# An antibody Fv against a bacterial PilZ domain protein

The starting design is an antibody Fv whose heavy chain (HC) and light chain (LC) sit across the strands and loops of a bacterial PilZ domain-containing protein.

Target: MGEMTQSLEISGVLVNENADSIPCKLVHVSEKGYLEIYTLDPVALGSRFQLVIQTPKIRTGLKVTSVRELGDSYHVEALPEESAMSIKAKIVEQKVRGFLK

Starting design: VH: EVQLVESGGGLVQPGGSLRLSCAASGFTFSSYNMHWVRQAPGKGLEWVAGIYQKAGKTYYADSVKGRFTISADTSKNTAYLQMNSLRAEDTAVYYCARGSFEKLGAFDYWGQGTLVTVSS VL: DIQMTQSPSSLSASVGDRVTITCRASQFIYDHSLAWYQQKPGKAPKLLIYGADDLQSGVPSRFSGSGSGTDFTLTISSLQPEDFATYYCQQSYNKRYTFGQGTKVEIK

Modelled complex:
């Protein structure tokens, strides 16, 4: 396995239990089973969201486990209800389909 | 088995009041948002009010704001719609519906409706 | 409020036909919070599709949803006699939900 860890930058939306929508970007799928997400809006530790990504299609509940403020943005770690391996597989499959046309 | 049962509809004069109830069973009531949707005879669906139980917030269609109040009693697994200052255009079948966080707010279960008729 | 406009208002089709109903939102729906419902006369609405394109449990696979942003579509791939009904789209993107005006599907 080479050094093929590449930055993800997959646009999505976090939707909370009160129907508030927060734009986000999925930037990493951890081998430890969590997602790393950036937002421009504050996200509370322990909060629950539905992650909505259209391409590839990803719809999963999340529970926020870590939030770090980075000046004008937030780095968020969250545990997905859909397995992280399944999510990563969808991302890899989408990249392959894009190359094969 | 998820069930929603509306009651409290009937005939009322303009300016009158009614209180509708939606008894819920088969799910953890406090985990869902509750909504009222009405349908005038021969017409389409109109969302009326919603209660977001975790946030403790309520929202209303402009057509009913100030006259209707949605509430919920988690100890009785029941949502309510208090309707005051009723008008002829409020005549409709009133449905309660459960809003699902996991389904992005879609109404995955509905009651069978209760008829409210506002007429002289 | 977000206005939802369905097209067509009604249609007639034969058993086995592919039926397409569209729904246009007056504002961009960023989080795919769009649902489709079926309603038969005298009955409560029934959820078919949520999240624009996810099939509700127990709904036949001939129903599918697609679209994003402002333009959404419900498709019935092979119309059956029991699909005679009125269909509604609904946005749940903001807290003040709105429905389309409905599309009546009649079987020839």
């Amino acid at each position: 396995m080479g050094e093929m860890t590449q930055s993800l930058e997959i646009s999505g939306v976090l939707v909370n239990e009160n129907a508030d929508s927060i734009p986000c970007k999925l930037v990493h799928v951890s081998e430890k089973g969590y997602l790393e997400i950036y937002t421009l809006d504050p996200v509370a530790l322990g909060s629950r969201f539905q992650l909505v990504i259209q391409t590839p299609k990803i719809r999963t509940g999340l529970k926020v486990t870590s939030v770090r403020e980075l000046g004008d943005s937030y780095h968020v770690e969250a545990l997905p209800e859909e397995s992280a391996m399944s999510i990563k597989a969808k991302i890899v499959e989408q990249k392959v389909r894009g190359f094969l046309k | 088995e998820v069930q929603l049962v509306e009651s409290g509809g009937g005939l009322v004069q303009p300016g009158g009041s009614l209180r509708l109830s939606c008894a819920a069973s088969g799910f953890t009531f406090s985990s869902y948002n509750m909504h009222w949707v009405r349908q005038a005879p021969g017409k389409g669906l109109e969302w009326v009010a919603g209660i977001y139980q975790k946030a403790g917030k309520t929202y209303y269609a402009d057509s009913v704001k100030g006259r209707f109040t949605i509430s919920a009693d988690t100890s009785k697994n029941t949502a309510y719609l208090q309707m005051n200052s009723l008008r002829a255009e409020d005549t409709a079948v009133y449905y309660c519906a459960r809003g699902s966080f996991e389904k992005l707010g879609a109404f995955d279960y509905w009651g069978q409706g209760t008829l409210v008729t506002v007429s002289s | 409020d977000i206005q939802m406009t369905q097209s067509p208002s009604s249609l007639s089709a034969s058993v086995g036909d592919r039926v397409t109903i569209t729904c246009r939102a007056s504002q961009f729906i960023y989080d795919h919070s769009l649902a489709w419902y079926q309603q038969k006369p005298g009955k409560a609405p029934k959820l078919l599709i949520y999240g624009a394109d996810d099939l509700q449990s127990g709904v036949p696979s001939r129903f599918s949803g697609s679209g994003s942003g402002t333009d959404f579509t419900l498709t019935i791939s092979s119309l059956q006699p029991e699909d005679f009904a009125t269909y509604y789209c609904q946005q749940s993107y903001n807290k003040r939900y709105t429905f389309g005006q409905g599309t009546k599907v009649e079987i020839k």

Numbering runs sequentially along each chain, and residues without an HC or LC label belong to the target. The HC loops cover V15 through A19 and R48 through V52, while the LC reaches V13, D20, S21, Q54, K57 and R59. All structures and binding effects described here are predicted, not measured.

## HC L104P and LC Y30K

HC L104 rests against V15, Q50 and V52, and LC Y30 grazes V13. What do proline and lysine do here?

Computed binding goes down sharply. Proline retains only V15, and LC H32 loses its hydrogen bond to R59. Proline's short ring probably cannot cover the strand surface that leucine spans.

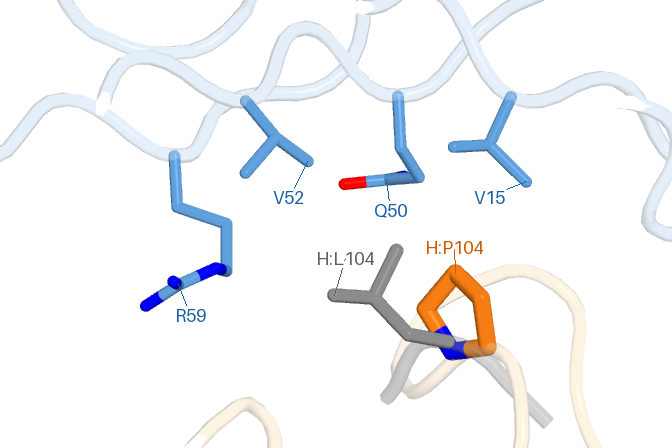
HC L104P near target V15, Q50 and V52, with the old side chain gray, the new one orange and target residues blue. Here and below, any dashes link polar atoms that lie close in one sampled model; only those that persist from model to model count as bonds in the text.

## HC K54L and LC H32W

HC K54 forms a salt bridge with E17, and LC H32 hydrogen-bonds to Q54 and R59. How do hydrophobic replacements compare?

The modelled interaction gets weaker. Leucine still touches E17 but cannot pair with its charge, and tryptophan shifts to V15, A19, S21 and V52 as LC D31 loses V13 and V15. Either substitution could be responsible.

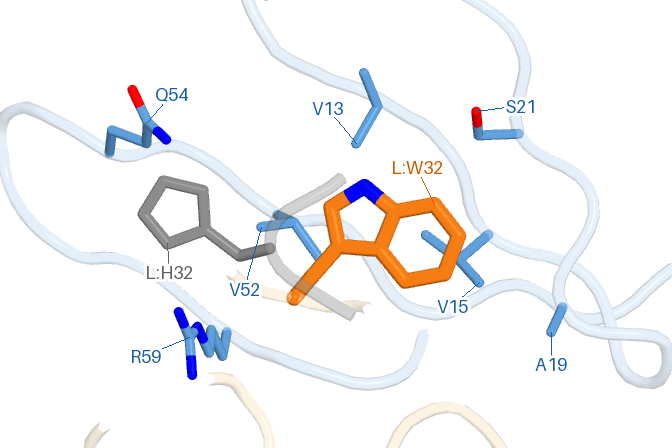
LC H32W with target V15, V52, Q54 and R59.

## HC F101S/L104Y and LC Y30R/Y93H

HC F101 lies across N16, E17 and R48 through Q50, alongside HC L104, while both LC tyrosines only brush the target. What follows from changing all four?

The variant is computed to be strongly unfavorable, with no reliable placement. Removing the phenyl ring while enlarging the leucine plausibly spoils the central fit.

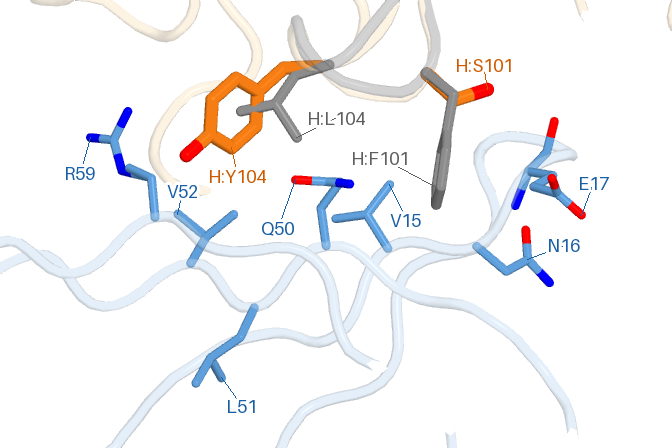
HC F101S/L104Y laid onto the earlier pose, near target E17, Q50 and V52.

## HC A55G/F101L and LC H32F/Y93N

HC A55 touches N18, and LC Y93 skims A19 and S21. What happens when they change along with HC F101 and LC H32?

Computed binding falls a long way. Glycine leaves N18, leucine misses R48 and F49, and phenylalanine cannot make histidine's hydrogen bonds. The losses may add up.

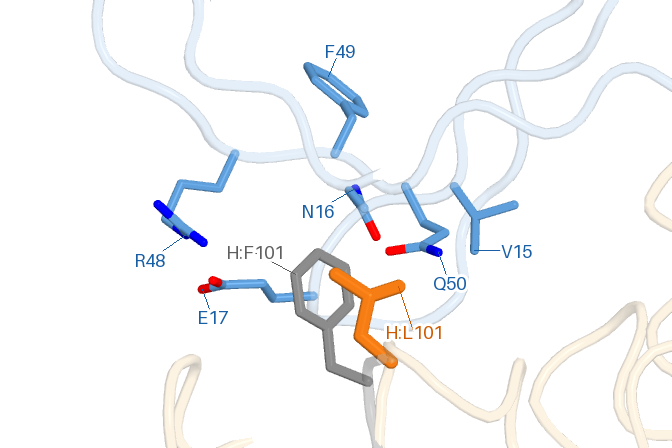
HC F101L with target V15, E17, R48 and F49.

## HC Y52T/K54Y/E102T and LC G51Q

HC Y52 covers N18 and A19, HC K54 pairs with E17, HC E102 grazes Q50, and the LC G51 backbone hydrogen-bonds to R59. How does this set fare?

The modelled interaction gets much weaker, and the pose becomes uncertain. Losing both the ring over N18 and the charge beside E17 is one possible cause.

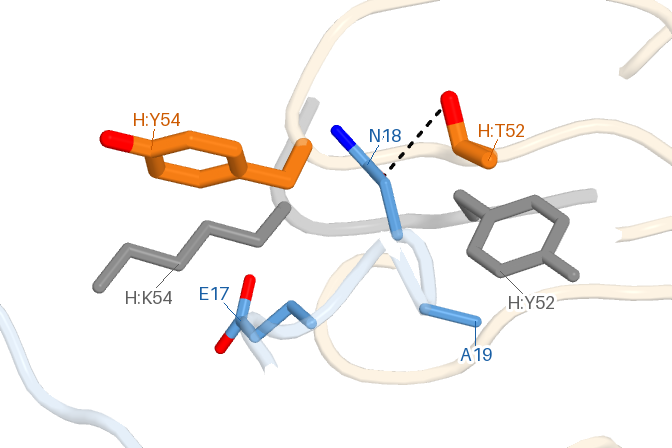
HC Y52T/K54Y beside target E17, N18 and A19.

## HC E102Y and LC D31A

HC E102 makes little contact, whereas LC D31 touches V13 and V15 and hydrogen-bonds to S21. What do tyrosine and alanine bring?

Computed binding is essentially unchanged. Tyrosine hydrogen-bonds to R48 and LC Y30 settles against V13 and S21, but LC H32 loses its hydrogen bonds. Gains and losses seem to cancel, and the starting design remains the current lead.

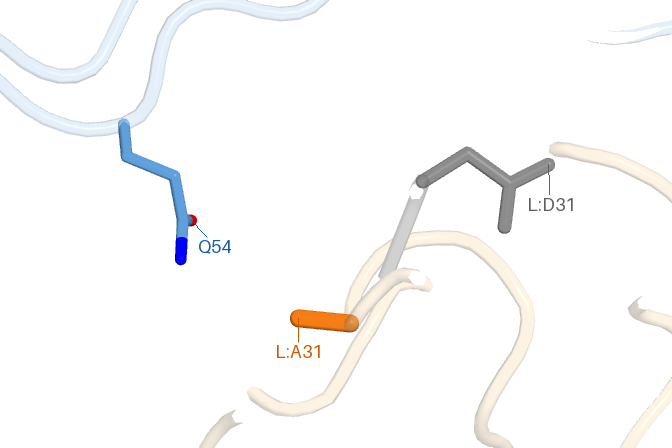
LC D31A near target Q54, with the old binder laid onto the new pose.

## HC Y52L/F101Y/L104W and LC Y30L

The three HC residues cover N18, A19 and the strand surface around Q50, with LC Y30 at the margin. What is the effect of resizing them?

It is computed to be highly unfavorable, and no dependable pose emerges. Larger side chains at HC 101 and 104 may crowd the strands.

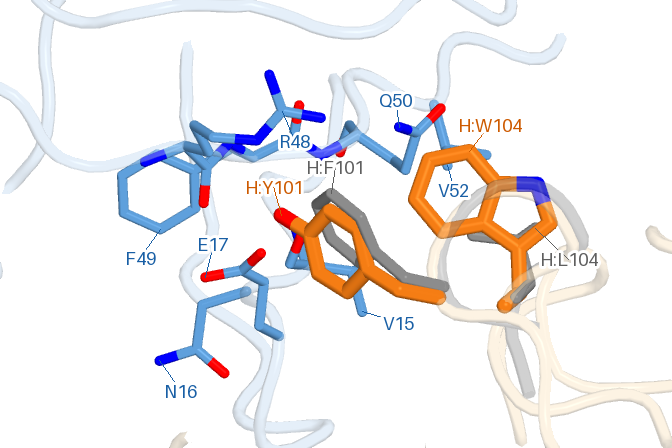
HC F101Y/L104W laid onto the earlier pose, near target V15, Q50 and V52.

## HC Y52F

HC Y52 lies against N18 and A19. Does its hydroxyl matter?

Computed binding goes up without it, and this variant becomes the current lead. Phenylalanine touches the same residues, so the contacts do not explain the gain. It may avoid the cost of burying an unpaired polar group.

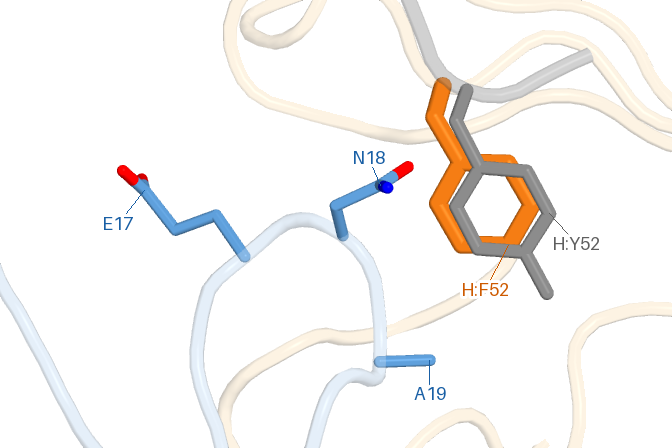
HC Y52F beside target E17, N18 and A19.

## HC K54L/A55I/E102F/L104I

In the current lead, HC K54 and HC E102 form salt bridges with E17 and R48, HC A55 meets N18, and HC L104 spans V15, Q50 and V52. How does an all-hydrophobic set compare?

The modelled interaction gets far weaker, leaving the placement unresolved. Neither salt bridge can form, and isoleucine's branching may fit differently from leucine's.

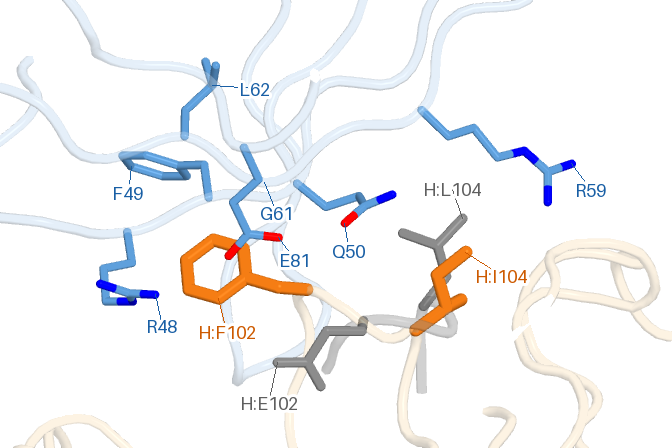
HC E102F/L104I with target R48, Q50 and R59.

## HC T58I/G105N and LC D31P/H32A

HC T58 and HC G105 make no lasting contact, LC D31 touches V13 and V15, and LC H32 bonds to Q54 and R59. What does this combination do?

The modelled interaction gets stronger, and all four substitutions carry forward. HC N105 hydrogen-bonds to the N16 backbone and touches A19. LC P31 meets Q54, LC A32 meets V52, and LC Y30 settles onto V13 and S21, while HC I58 stays clear. The new backbone bond and closer LC fit may share the credit.

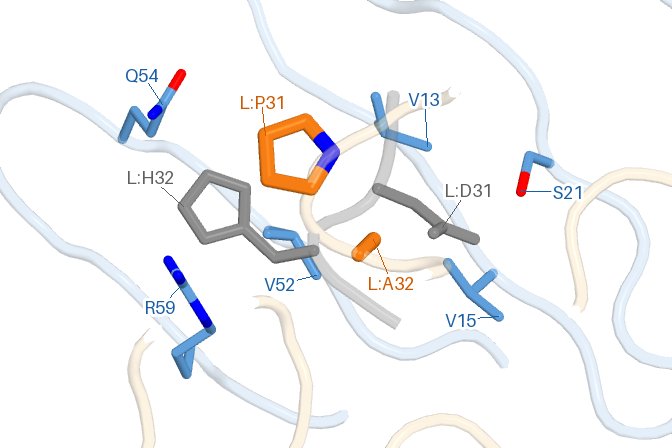
LC D31P/H32A with target V13, V52, Q54 and R59.

## LC Y93K

LC Y93 only brushes A19. Does lysine make a difference?

Computed binding holds about level, so the current lead stays. Lysine finds no lasting partner, suggesting that this position contributes little.

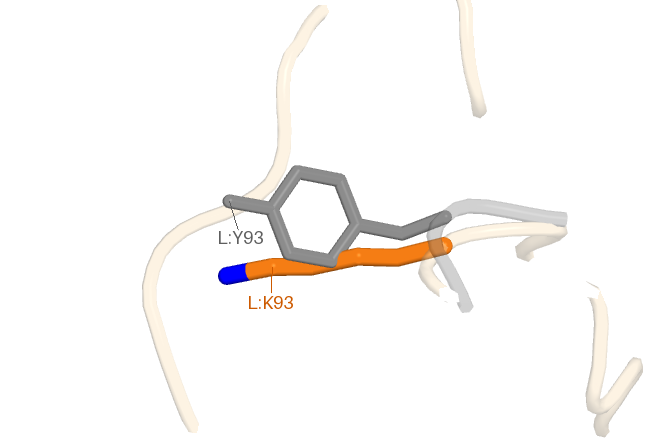
LC Y93K, with no target residue close enough to draw.

## HC A55L and LC Y97R

HC A55 sits against N18, and LC Y97 grazes A19. What do longer side chains do?

The pair is computed to be unfavorable. Leucine reaches E17 as well as N18, and arginine remains marginal. The contacts offer no clear cause, though leucine may suit this polar loop poorly.

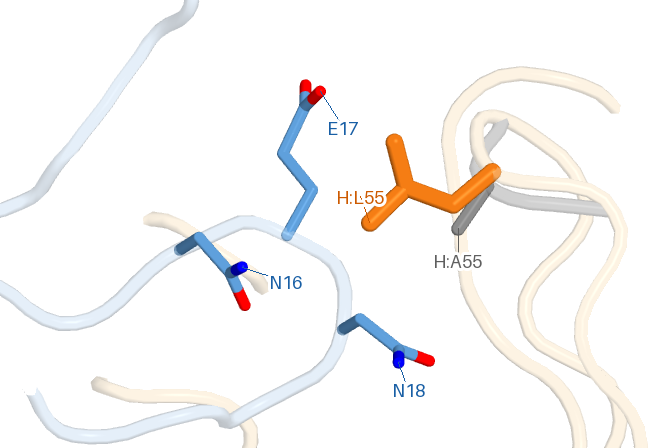
HC A55L beside target N16, E17 and N18.

## HC Y59S

HC Y59 lies against N18 and hydrogen-bonds to it. What changes with serine?

The modelled interaction is about as strong as before, and the current lead is kept. Serine leaves the target and LC K95 loses its salt bridge to D20, but LC N94 and LC K95 gain backbone hydrogen bonds along N18 through D20, which probably compensate.

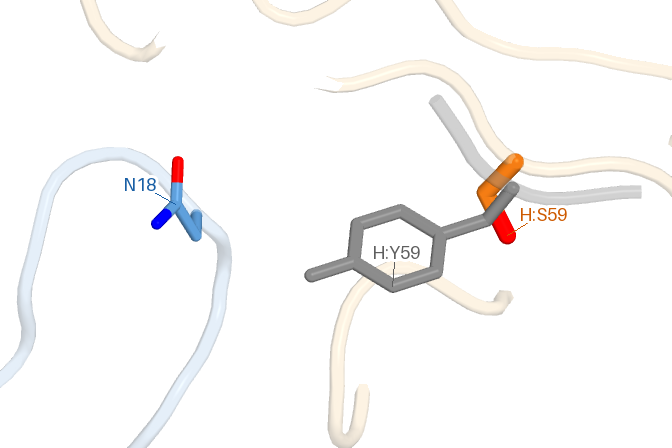
HC Y59S near target N18.

## HC F52V/F101R and LC D53L/Y93D

The HC phenylalanines cover N16 through A19 and R48 through Q50, LC D53 pairs with K57 and R59, and LC Y93 skims A19. How does this rearrangement of charges fare?

Computed binding drops steeply. Arginine keeps the ring's contacts and adds a salt bridge to E17, but valine loses A19 and leucine gives up the K57 and R59 pairing. Those losses, or arginine's charge near R48, may outweigh the new bridge.

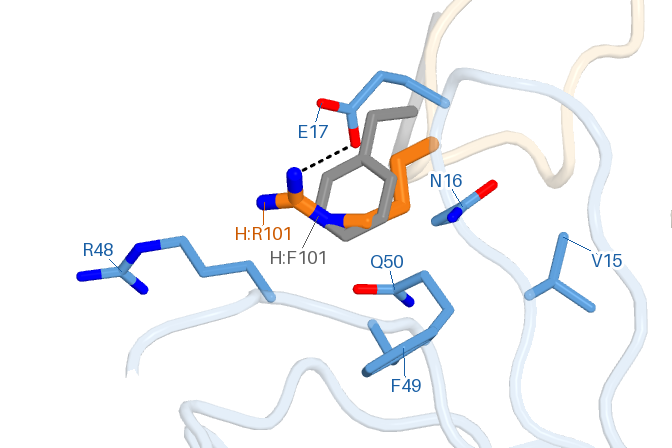
HC F101R with target E17, R48, F49 and Q50.

## HC K54R/Y59I/L104S and LC Y93D

HC K54 pairs with E17, HC Y59 bonds to N18, HC L104 covers V15 and V52, and LC Y93 is peripheral. What comes of replacing them together?

The result is computed to be very unfavorable, with no trustworthy pose. Since HC 59 and LC 93 each tolerate another substitution, a small polar serine facing the valines is a likely suspect.

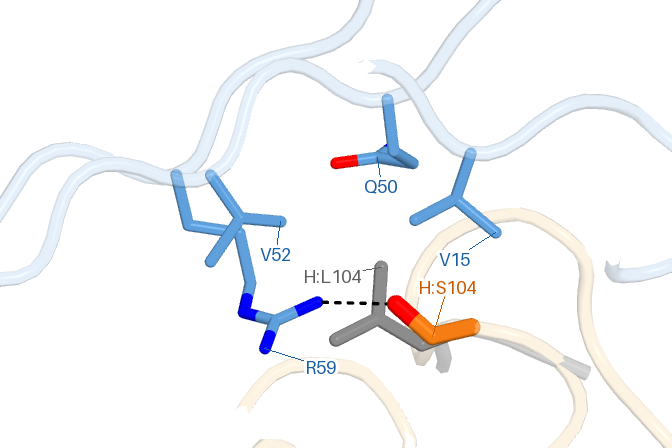
HC L104S near target V15, Q50 and V52.

## HC F107L and LC Y97W

HC F107 has no lasting target contact, and LC Y97 just reaches A19. Do such outlying positions count?

Computed binding goes up, making this the current lead. Neither new side chain adds contact, but LC K95 now hydrogen-bonds to the N18 and A19 backbone. The pair may act indirectly by repositioning that LC loop.

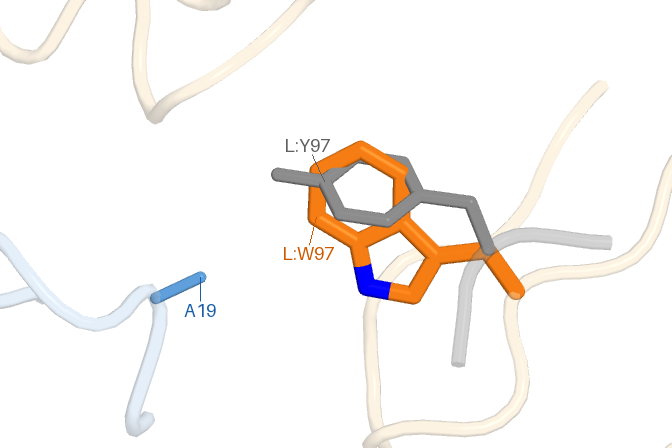
LC Y97W near target A19.

## HC L104F and LC Y30L

HC L104 spans V15, Q50 and V52, and LC Y30 now covers V13 and S21. What happens when leucine becomes aromatic and tyrosine aliphatic?

The modelled interaction gets much weaker. Phenylalanine touches the same residues, yet HC N105 loses N16 and A19, LC K95 loses its N18 backbone bond, and LC L30 misses S21. The bulkier ring may displace its neighbors.

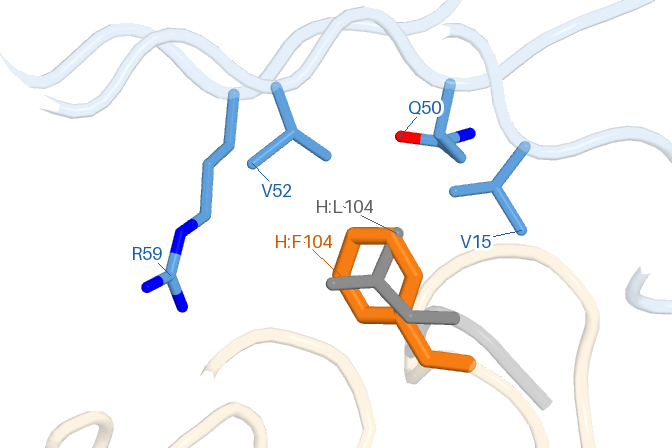
HC L104F with target V15, Q50 and V52.

## HC Y59E/L104F and LC D53N/D54L

HC Y59 bonds to N18, HC L104 covers the valines, and both LC aspartates pair with K57 and R59. How does the design respond?

Computed binding goes down heavily, and the pose cannot be placed with confidence. Neutralizing both aspartates removes the complement to a basic patch, possibly compounding a poor fit at HC 104.

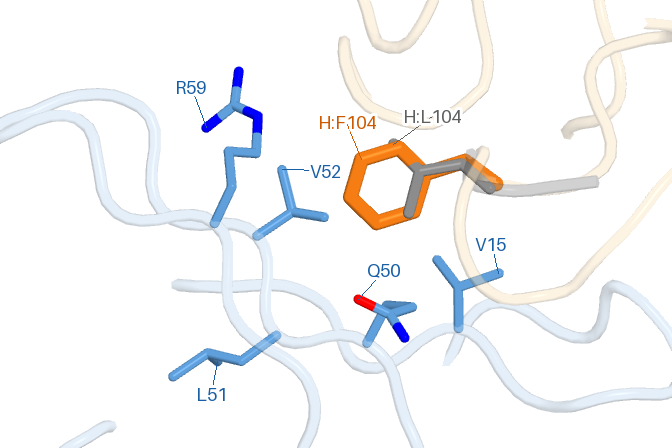
HC L104F laid onto the earlier pose, near target V15, Q50 and V52.

## What this target wants from a binder

The best design carries HC Y52F/T58I/G105N/F107L and LC D31P/H32A/Y97W. Its predicted binding is far stronger than the start's, with a confidently modelled interface.

Final design: VH: EVQLVESGGGLVQPGGSLRLSCAASGFTFSSYNMHWVRQAPGKGLEWVAGIFQKAGKIYYADSVKGRFTISADTSKNTAYLQMNSLRAEDTAVYYCARGSFEKLNALDYWGQGTLVTVSS VL: DIQMTQSPSSLSASVGDRVTITCRASQFIYPASLAWYQQKPGKAPKLLIYGADDLQSGVPSRFSGSGSGTDFTLTISSLQPEDFATYYCQQSYNKRWTFGQGTKVEIK

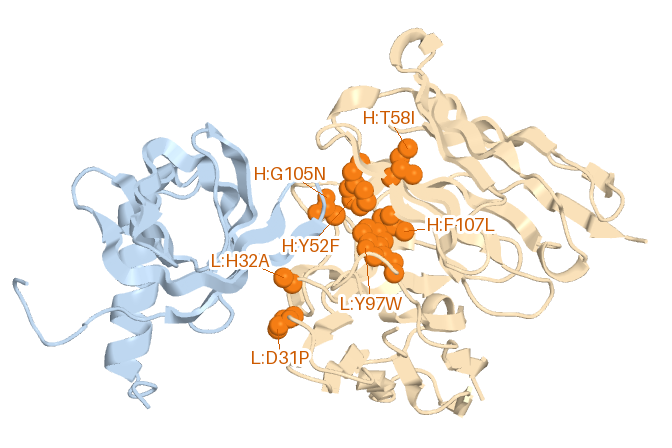
The final complex, with the target pale blue, the binder pale orange and side chains that differ from the start as orange spheres.

The predictions favor a hydrophobic center, with phenylalanine at HC 101 across N16, E17 and R48 through Q50, and leucine at HC 104 against V15 and V52. Every variant that alters either is computed to bind far more weakly, though each also carries other substitutions.

Along N16 through A19, they favor phenylalanine at HC 52, the only gain traced to a single substitution. The best design also keeps a small alanine at HC 55 and bonds to the target backbone through HC N105 and LC K95. Compact LC P31 and LC A32 fit near Q54 and V52, leaving LC Y30 against V13 and S21.

At the rim, the models favor complementary charges: LC D53 and LC D54 facing K57 and R59, and HC K54 near E17. HC 59 and LC 93 appear more forgiving. The predictions argue against resizing the central pair, removing the rim's charge pairing wholesale, or adding bulk merely to touch more of the target.